# Mutating a nanobody against a Paragonimus dynein light chain

Target, dynein light chain from Paragonimus (possibly a single domain): MVTVDIRHTEMEDEMKTAAVDAATHASENFTTEKEMAAYIKSQFDKKFKPVWHCVAGRDFGSYVTHHGGHIIYFYIDDRAFLLFKTG

Starting nanobody, the binder, numbered sequentially along its chain: QVQLQESGGGLVQAGGSLRLSCAASGNIDSIIAMGWYRQAPGKERELVASIFRFGSTNYADSVKGRFTISRDNAKNTVYLQMNSLKPEDTAVYYCAAIGPNIKRFNLGNPEDYAYWGQGTQVTVSS

A model of the two together, with the target as the first chain:
């Protein structure tokens, strides 16, 4: 079964839950991390207004500037997702 | 606090169908996922199906294609449609929810679920 590990977030519960949901769906339905990231970004742009950015992968470091309260870094199993908003 | 109340259990013949309901009340906005567990006599609780708040679903292999989990957000209710029931599906079925502020969880680990219903018996006769 799926393991979720939220490493860092400033999000409130609704947005956090939406991020985990989108990434779980993406992990089940796409085979490349690029497709997964594109799906998650698209869902967030639609649901929470643009502009969102998503990185999906296994071994990356990151340092980004984001709109306050609009960042999450988490794992679905062994795959990491970084999702954040600018603008 | 979240309260969970199951309904819909009963006795059914093999090949039949049942629909379980789990109504959630209280601070439901913090629920990340809800699911159904089952426990047969002498066995450990096992995940049957789970649904995230916004619709993504997960199933145990033993029930894929036979059971369907769904959610009515207006009623804060999760359903488990159980088709093609087998005697080995006989168990107490528990509704469970992953609560607020949890940072790490596995859908198949019952210890990660903060809220549980009292359970509803499903008995499938041969």
């Amino acid at each position: 079964m799926v393991t979720v590990d939220i490493r860092h977030t400033e999000m409130e519960d609704e947005m956090k839950t939406a991020a985990v949901d989108a990434a779980t769906h993406a992990s089940e339905n796409f085979t490349t991390e690029k497709e997964m990231a594109a799906y998650i970004k698209s869902q967030f742009d639609k649901k929470f207004k643009p502009v969102w950015h998503c990185v999906a992968g296994r071994d990356f470091g990151s340092y980004v500037t984001h709109h306050g309260g609009h960042i999450i870094y988490f794992y679905i199993d062994d795959r990491a997702f970084l999702l954040f908003k600018t603008g | 606090q979240v309260q969970l109340q199951e309904s819909g259990g009963g006795l059914v013949q093999a090949g039949g169908s049942l629909r379980l309901s789990c109504a959630a009340s209280g601070n439901i906005d913090s629920i990340i996922a809800m699911g159904w567990y089952r426990q047969a006599p002498g066995k450990e609780r096992e995940l049957v199906a789970s649904i995230f708040r916004f619709g993504s679903t997960n199933y145990a292999d033993s029930v894929k294609g036979r059971f369907t989990i769904s959610r009515d957000n207006a009623k804060n209710t999760v359903y488990l449609q159980m088709n093609s029931l087998k005697p080995e599906d006989t168990a107490v079925y528990y509704c469970a929810a992953i609560g607020p502020n949890i940072k790490r969880f596995n859908l198949g680990n019952p210890e990660d679920y903060a809220y549980w219903g009292q359970g509803t018996q499903v008995t499938v006769s041969s």

All structures and binding outcomes here are computer predictions, not measurements.

## Step 1: F54Y/S56V/N58A/F105Y

In the presence of F54Y/S56V/N58A/F105Y, predicted binding fell sharply, so the starting design remained the template for further mutations. In CDR2, Val56 lay against the target's Thr24 and His25 but lacked serine's hydrogen bonds to helix residue Asp21. Tyr54 gained a hydrogen bond to target Lys47, Ala58 reached target Met1, and Tyr105 in CDR3 kept its predecessor's contacts. No single mutation could be blamed.

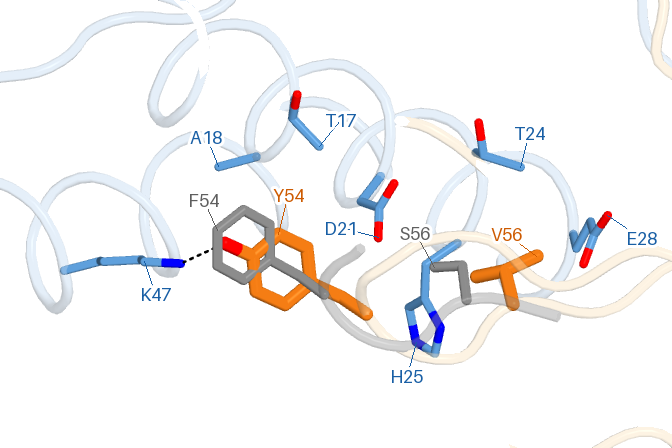
F54Y and S56V near target Asp21, Thr24, His25 and Lys47, with old side chains gray, new ones orange and target residues blue. Dashes in these pictures mark polar contacts in a single prediction; the discussion ignores those that don't recur across predictions.

## Step 2: F54E

With F54E present, the binder's hold was predicted to loosen, and the mutation was dropped. Phe54 had covered the target's Thr17, Ala18, Asp21 and Lys47. Glutamate shifted toward target His25 and hydrogen-bonded to Tyr39 and the Ala22 backbone, but lost the backbone bond to Asp21. Replacing nonpolar packing with a negative charge beside an aspartate was probably a poor trade.

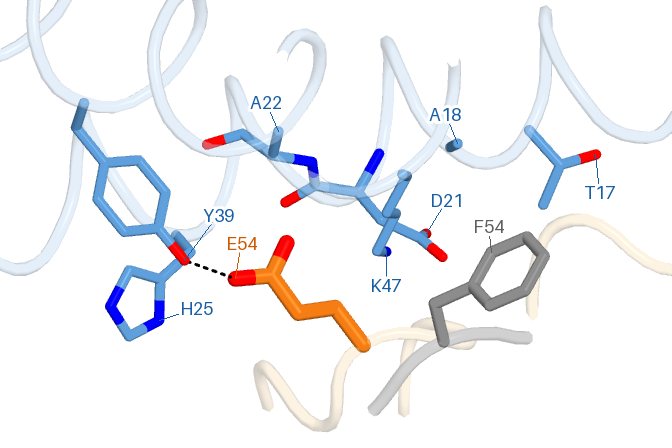
F54E with target Ala18, Asp21, Ala22, His25 and Tyr39.

## Step 3: S56A

S56A was evaluated, and the predicted effect on binding was neutral, leaving the template unchanged. Alanine gave up the serine hydroxyl's bonding to target Asp21, kept the backbone bond, and rested against target Thr24 and His25. The hydroxyl thus seemed dispensable.

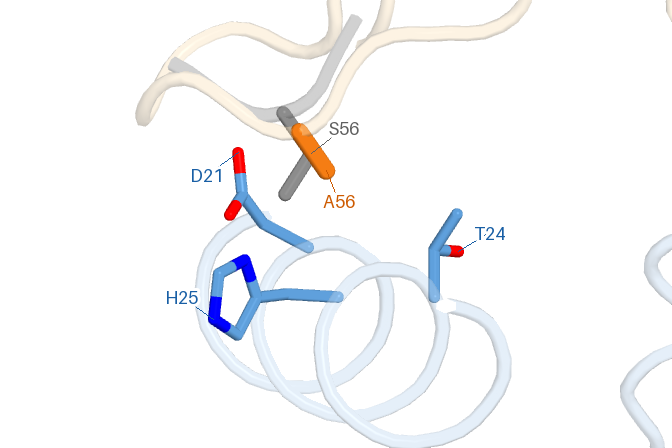
S56A beside target Asp21, Thr24 and His25.

## Step 4: G55H

The modeled complex suggested that G55H left binding about level with the template, and it was not kept. Glycine's backbone had bonded to target Asp21, whereas histidine only grazed it, and the binder's Ser56 also lost a bond there. The contacts did not explain why these losses were tolerated.

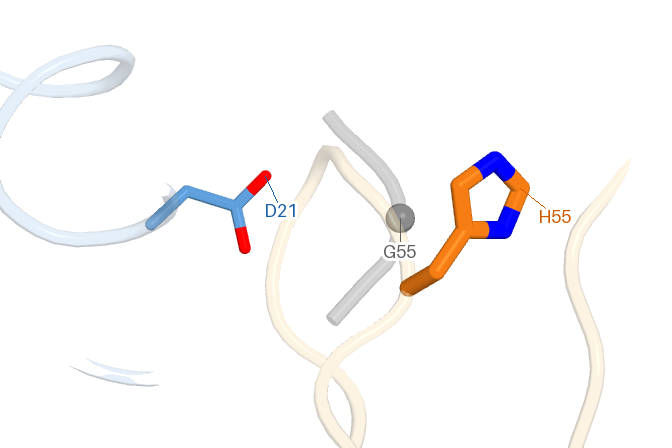
G55H next to target Asp21.

## Step 5: F52L/R53S/F54P/G108D

With F52L/R53S/F54P/G108D, computed binding was greatly diminished, and the set was discarded. No reliable complex emerged, so only the old contacts offered clues. The binder's Phe52, Arg53 and Phe54 had lined the target helix from Thr17 to Thr24. Proline lacks a backbone NH and may have disrupted bonding to Asp21, though it was not tested alone.

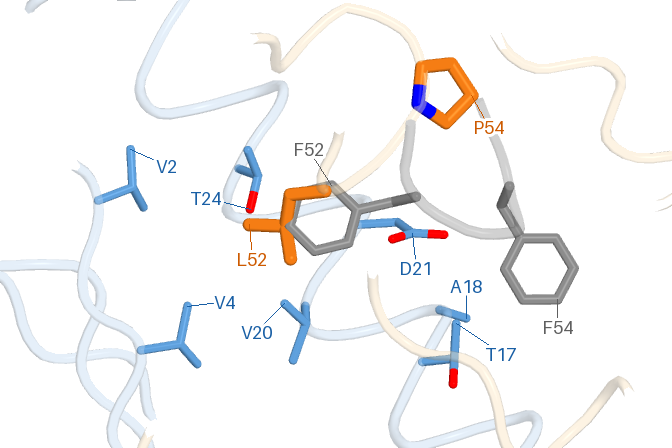
F52L and F54P with target Thr17, Ala18, Val20, Asp21 and Thr24.

## Step 6: R53K/F54I/L107R

Given R53K/F54I/L107R, the binder's grip was expected to hold roughly steady, and the template stayed. Lys53 touched target Thr17 as arginine had, and Ile54 kept nonpolar packing on target Ala18 and Asp21, though not the backbone bond. In CDR3, Arg107 lost leucine's backbone pairing with target Val2. Either these losses mattered little or something offset them.

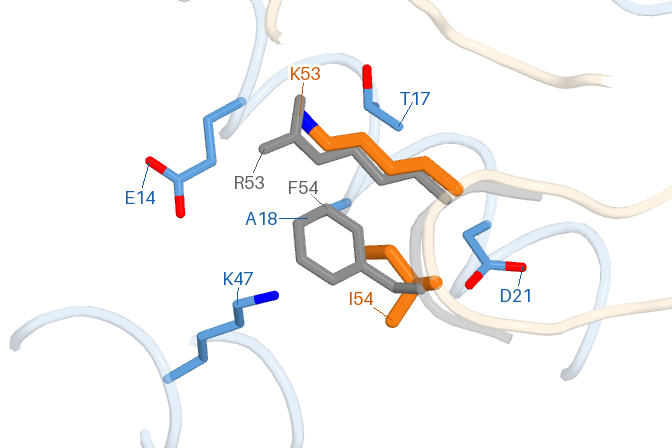
F54I and R53K near target Thr17, Ala18 and Asp21.

## Step 7: I32M/S56A/P100K/K103D

I32M/S56A/P100K/K103D was assessed, and the binding prediction was favorable, making this the new template. In CDR1, flexible Met32 reached target Thr17 and Val20, where isoleucine had only skimmed Thr17. Asp103 kept the backbone pairing with target Ile6 and added a salt bridge to Lys16, plausibly suiting that positive charge better than lysine had. The binder's Ile102 settled against target Asp13 and Lys16, while Lys100 found no lasting contact. S56A had been neutral alone, which pointed to the other mutations without singling one out.

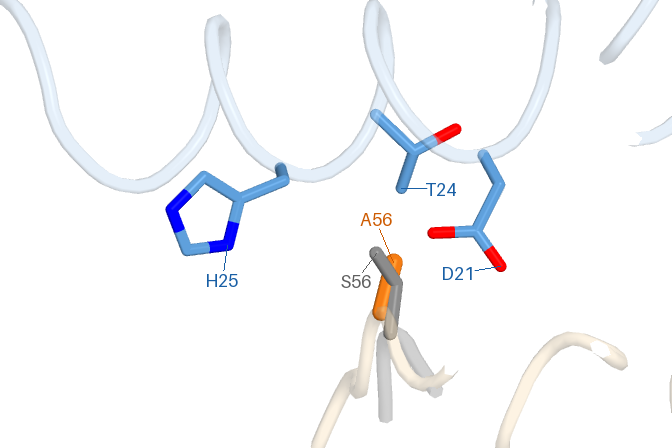
S56A against target Asp21, Thr24 and His25.

## Step 8: R104N

The model indicated that R104N loosened binding relative to the template, so arginine stayed. Arg104 in CDR3 had formed a salt bridge with Asp5 on the target's strand, and neutral asparagine offered a hydrogen bond and packing instead. The binder's Met32 and Ile102 also lost helix contacts. A long, positive side chain probably suited this exposed acid better.

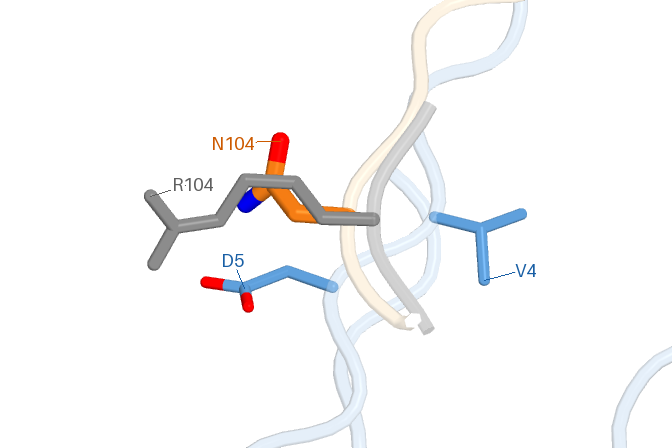
R104N beside target Val4 and Asp5.

## Step 9: R53N/G55A/A56N

In the presence of R53N/G55A/A56N, modeled binding appeared much weaker, and none was retained. Asn53 still touched target Thr17, but Ala55 and Asn56 both lost their backbone bonds to target Asp21. The binder's Ile102 also left the helix. Loosening CDR2 from Asp21 may have contributed, although losing the bond at 55 had been tolerated in step 4.

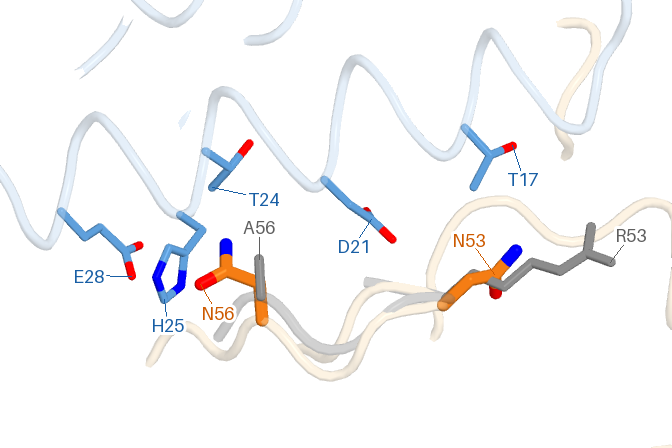
A56N and R53N near target Thr17, Asp21, Thr24 and His25.

## Step 10: M32S/F54Y/R104Y/L107I

With M32S/F54Y/R104Y/L107I in place, the hold was predicted to loosen severely, and the template stood. The variant had no dependable placement on the target. Serine was probably too short to replace Met32 against target Thr17 and Val20, and tyrosine could not reproduce Arg104's salt bridge to target Asp5.

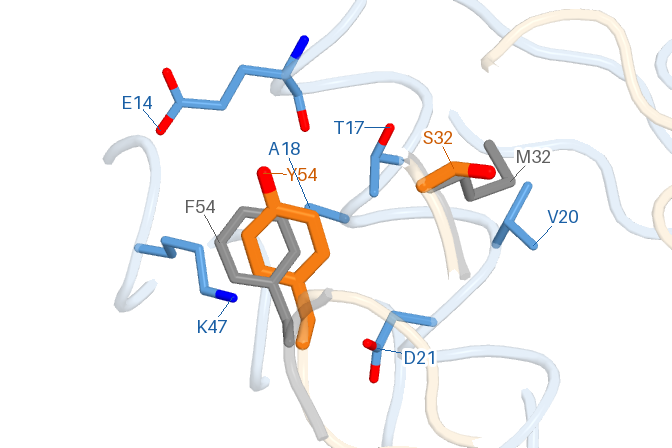
F54Y and M32S, overlaid on the template's pose, with target Thr17, Ala18, Val20 and Asp21.

## Step 11: R53P/D103M/R104K/F105G

R53P/D103M/R104K/F105G was evaluated, and the computed verdict was strongly unfavorable, so it was set aside. Its binding geometry was too uncertain to interpret. The binder's residues 103 to 105 had run alongside target Val4 to Ile6. Methionine removed the charge facing target Lys16, and glycine removed the ring on Val4 and may have made this stretch floppier.

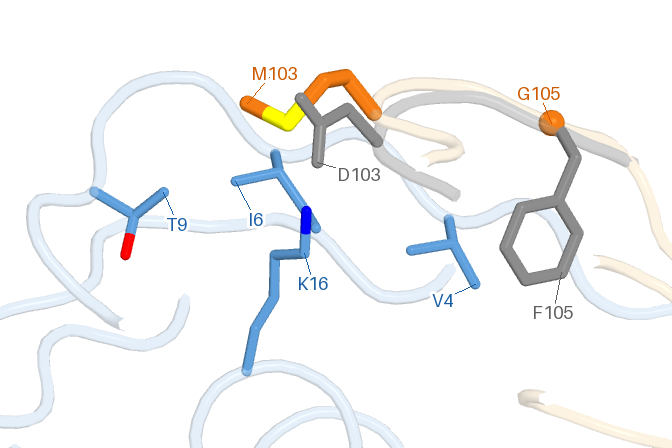
D103M and F105G with target Val4, Ile6 and Lys16.

## Step 12: I102V

The modeled complex suggested that I102V weakened binding, and isoleucine was retained. In CDR3, Ile102 had leaned on target Asp13 and Lys16, while valine, one carbon shorter, made no consistent contact. The binder's Met32 also lost target Val20, and Asp103 lost its packing on target Ile6. The extra carbon may have helped seat the neighboring residues.

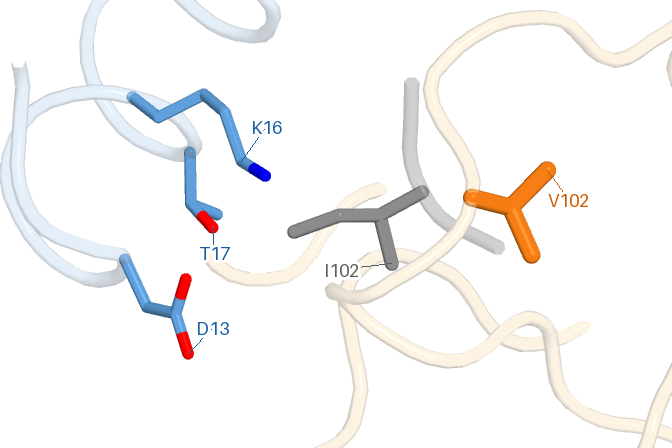
I102V near target Asp13, Lys16 and Thr17.

## Step 13: G55D/I102S/F105L

With G55D/I102S/F105L, predicted binding dropped steeply, and the template was unchanged. The model could not place the binder convincingly. Asp55 would have brought a like charge near target Asp21, Ser102 shortened a position where valine had already fared poorly, and Leu105 removed the ring on target Val4. Any of these could have contributed.

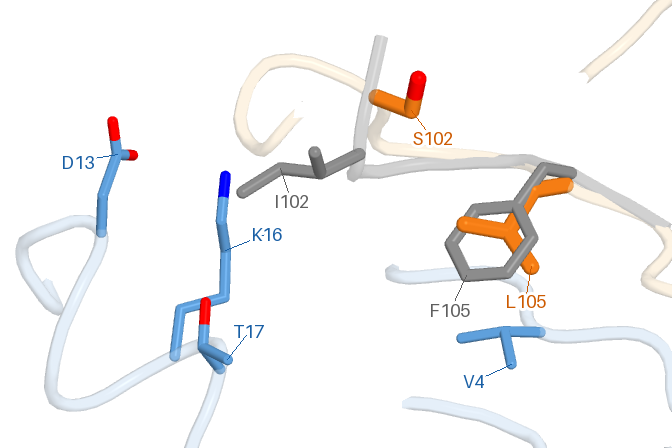
F105L and I102S with target Val4, Asp13 and Lys16.

## Step 14: M32F

Once M32F was present, the grip was expected to slacken, so methionine stayed. Phenylalanine kept the contacts with target Thr17 and Val20 and added Ile6. However, the binder's Ile102 came off the helix and Asp103 lost its salt bridge to target Lys16. The rigid ring probably crowded CDR3, gaining locally at its neighbors' expense.

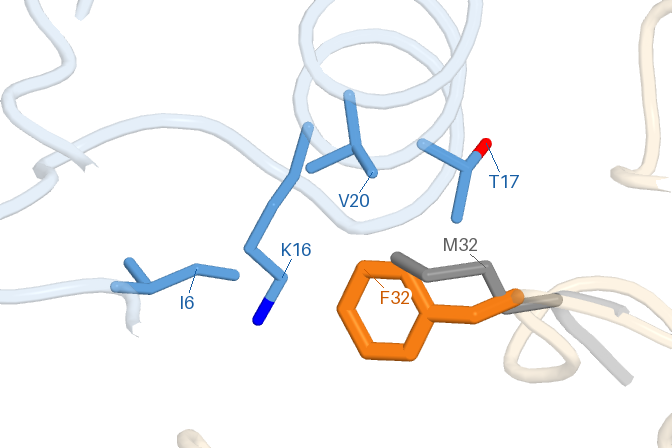
M32F among target Ile6, Lys16, Thr17 and Val20.

## Step 15: F54Y/N58Q/F105G/N106K

F54Y/N58Q/F105G/N106K was assessed, and the binding forecast was very unfavorable, so it was not adopted. No trustworthy structure resulted. As in step 11, glycine stripped away the ring lying on target Val4, and lysine replaced Asn106, which had hydrogen-bonded to target Thr3. Disturbed strand pairing was a plausible but unproven cause.

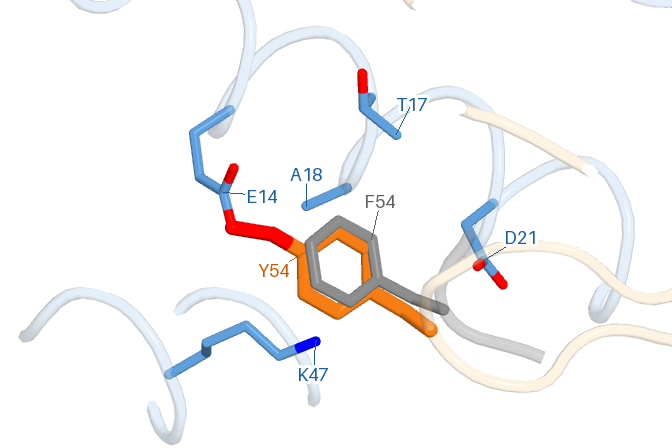
F54Y with target Glu14, Thr17, Ala18 and Asp21.

## Step 16: M32K/F54Y/N106S/G108D

The model suggested that M32K/F54Y/N106S/G108D loosened binding, and the template remained. Lys32 merely brushed target Thr17 and lost Val20, a nonpolar spot likely ill suited to a charge, and the binder's Ile102 again left the helix. Tyr54 still held target Ala18 and Asp21, Ser106 bonded to target Thr3, and Asp108 touched target Met1. The contacts cast most suspicion on M32K.

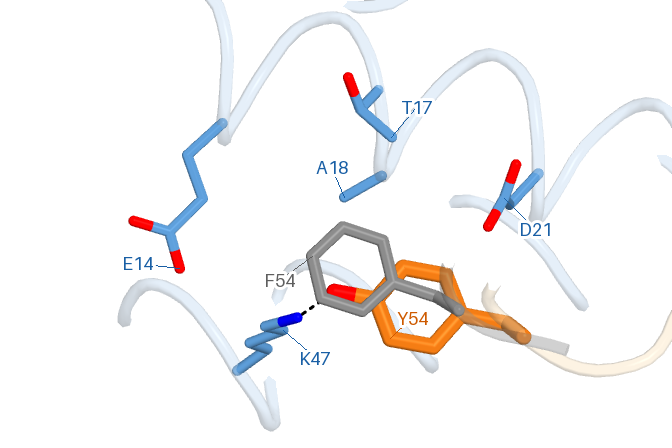
F54Y near target Thr17, Ala18, Asp21 and Lys47.

## Step 17: G55S/Y59A/D103H/R104Y

In the presence of G55S/Y59A/D103H/R104Y, computed binding appeared diminished, and the set was dropped. Ser55 added a hydrogen bond to target Asp21, and binder position 59 stayed away from the interface. His103 and Tyr104 still lay along the target strand, but the salt bridges to Lys16 and Asp5 were gone, which probably outweighed the new bond.

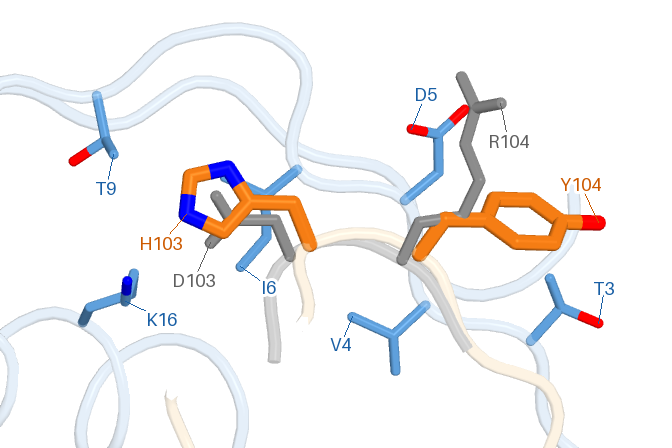
D103H and R104Y beside target Thr3, Asp5, Ile6 and Lys16.

## Step 18: G55V

With G55V present, the hold was predicted to tighten, and this variant became the template. Valine kept the backbone bond to target Asp21 and added packing on His25. The binder's Arg53 gained its own backbone bond to Asp21, while it and Phe54 left target Thr17, and Lys100 replaced Ile102 against target Asp13. A compact, branched side chain apparently fitted here in a way histidine had not.

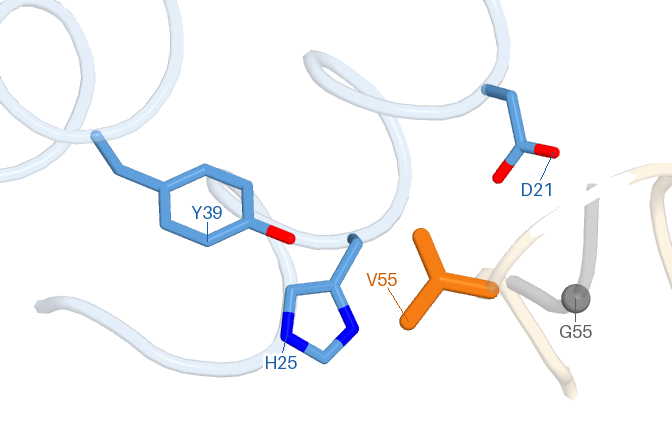
G55V with target Asp21, His25 and Tyr39.

## Step 19: F54Y/N58L/N106S

F54Y/N58L/N106S was evaluated, and the predicted effect on binding was favorable, so all were carried forward. Tyr54 kept its contacts with target Ala18 and Asp21 and extended its hydroxyl to Glu14. Leu58 nestled against target Val2, Thr24 and Glu28, which asparagine had hardly reached. Ser106 traded a hydrogen bond to target Thr3 for packing. F54Y and N106S had both appeared in poorer variants, a reminder that a group's outcome does not judge each member.

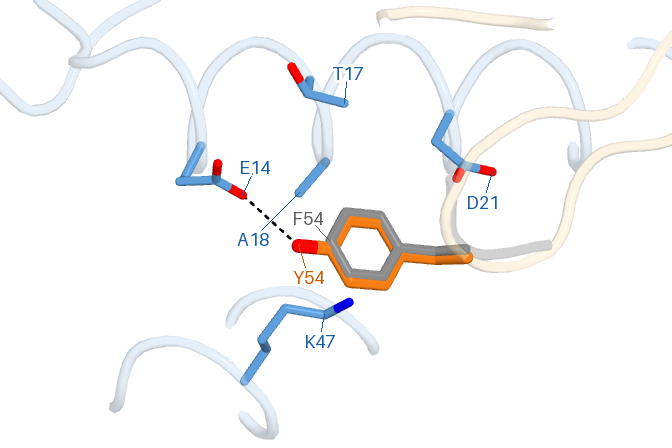
F54Y among target Glu14, Thr17, Ala18 and Asp21.

## The final design

The best design carried I32M/F54Y/G55V/S56A/N58L/P100K/K103D/N106S. It was predicted to bind far better than the starting nanobody, with a confidently modeled interface.

Final sequence: QVQLQESGGGLVQAGGSLRLSCAASGNIDSIMAMGWYRQAPGKERELVASIFRYVATLYADSVKGRFTISRDNAKNTVYLQMNSLKPEDTAVYYCAAIGKNIDRFSLGNPEDYAYWGQGTQVTVSS

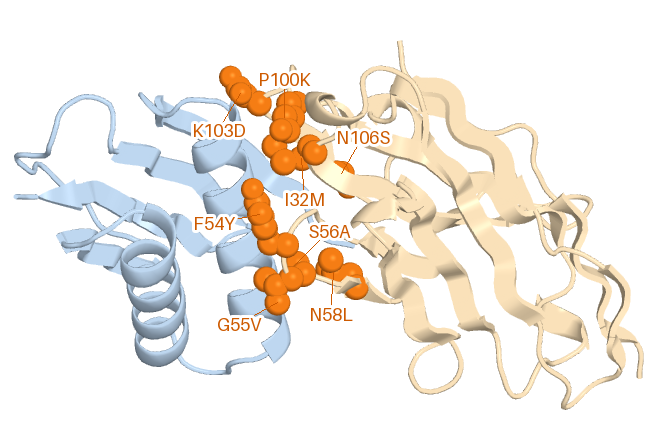
The final complex, with the target pale blue, the binder pale orange and side chains that differ from the start as orange spheres.

## What this target wants from a binder

On the target helix, the predictions favored CDR2 backbone bonds to Asp21 from binder positions 53 to 56, surrounded by largely nonpolar side chains. These were aromatics at 52 and 54, valine at 55, alanine at 56 and leucine at 58. Flexible methionine at 32 suited target Thr17 and Val20.

Along the target strand, the predictions favored backbone pairing of binder residues 103, 105 and 107 with Ile6, Val4 and Val2, with phenylalanine retained at 105. Aspartate at 103 complemented target Lys16. Arginine at 104 was preferred opposite target Asp5, although their salt bridge had given way to packing in the final model.

The predictions disfavored glutamate at binder position 54, phenylalanine at 32, asparagine at 104 and shortening Ile102, each tested alone. Proline in CDR2 and glycine at 105 also looked risky, but appeared only alongside other mutations.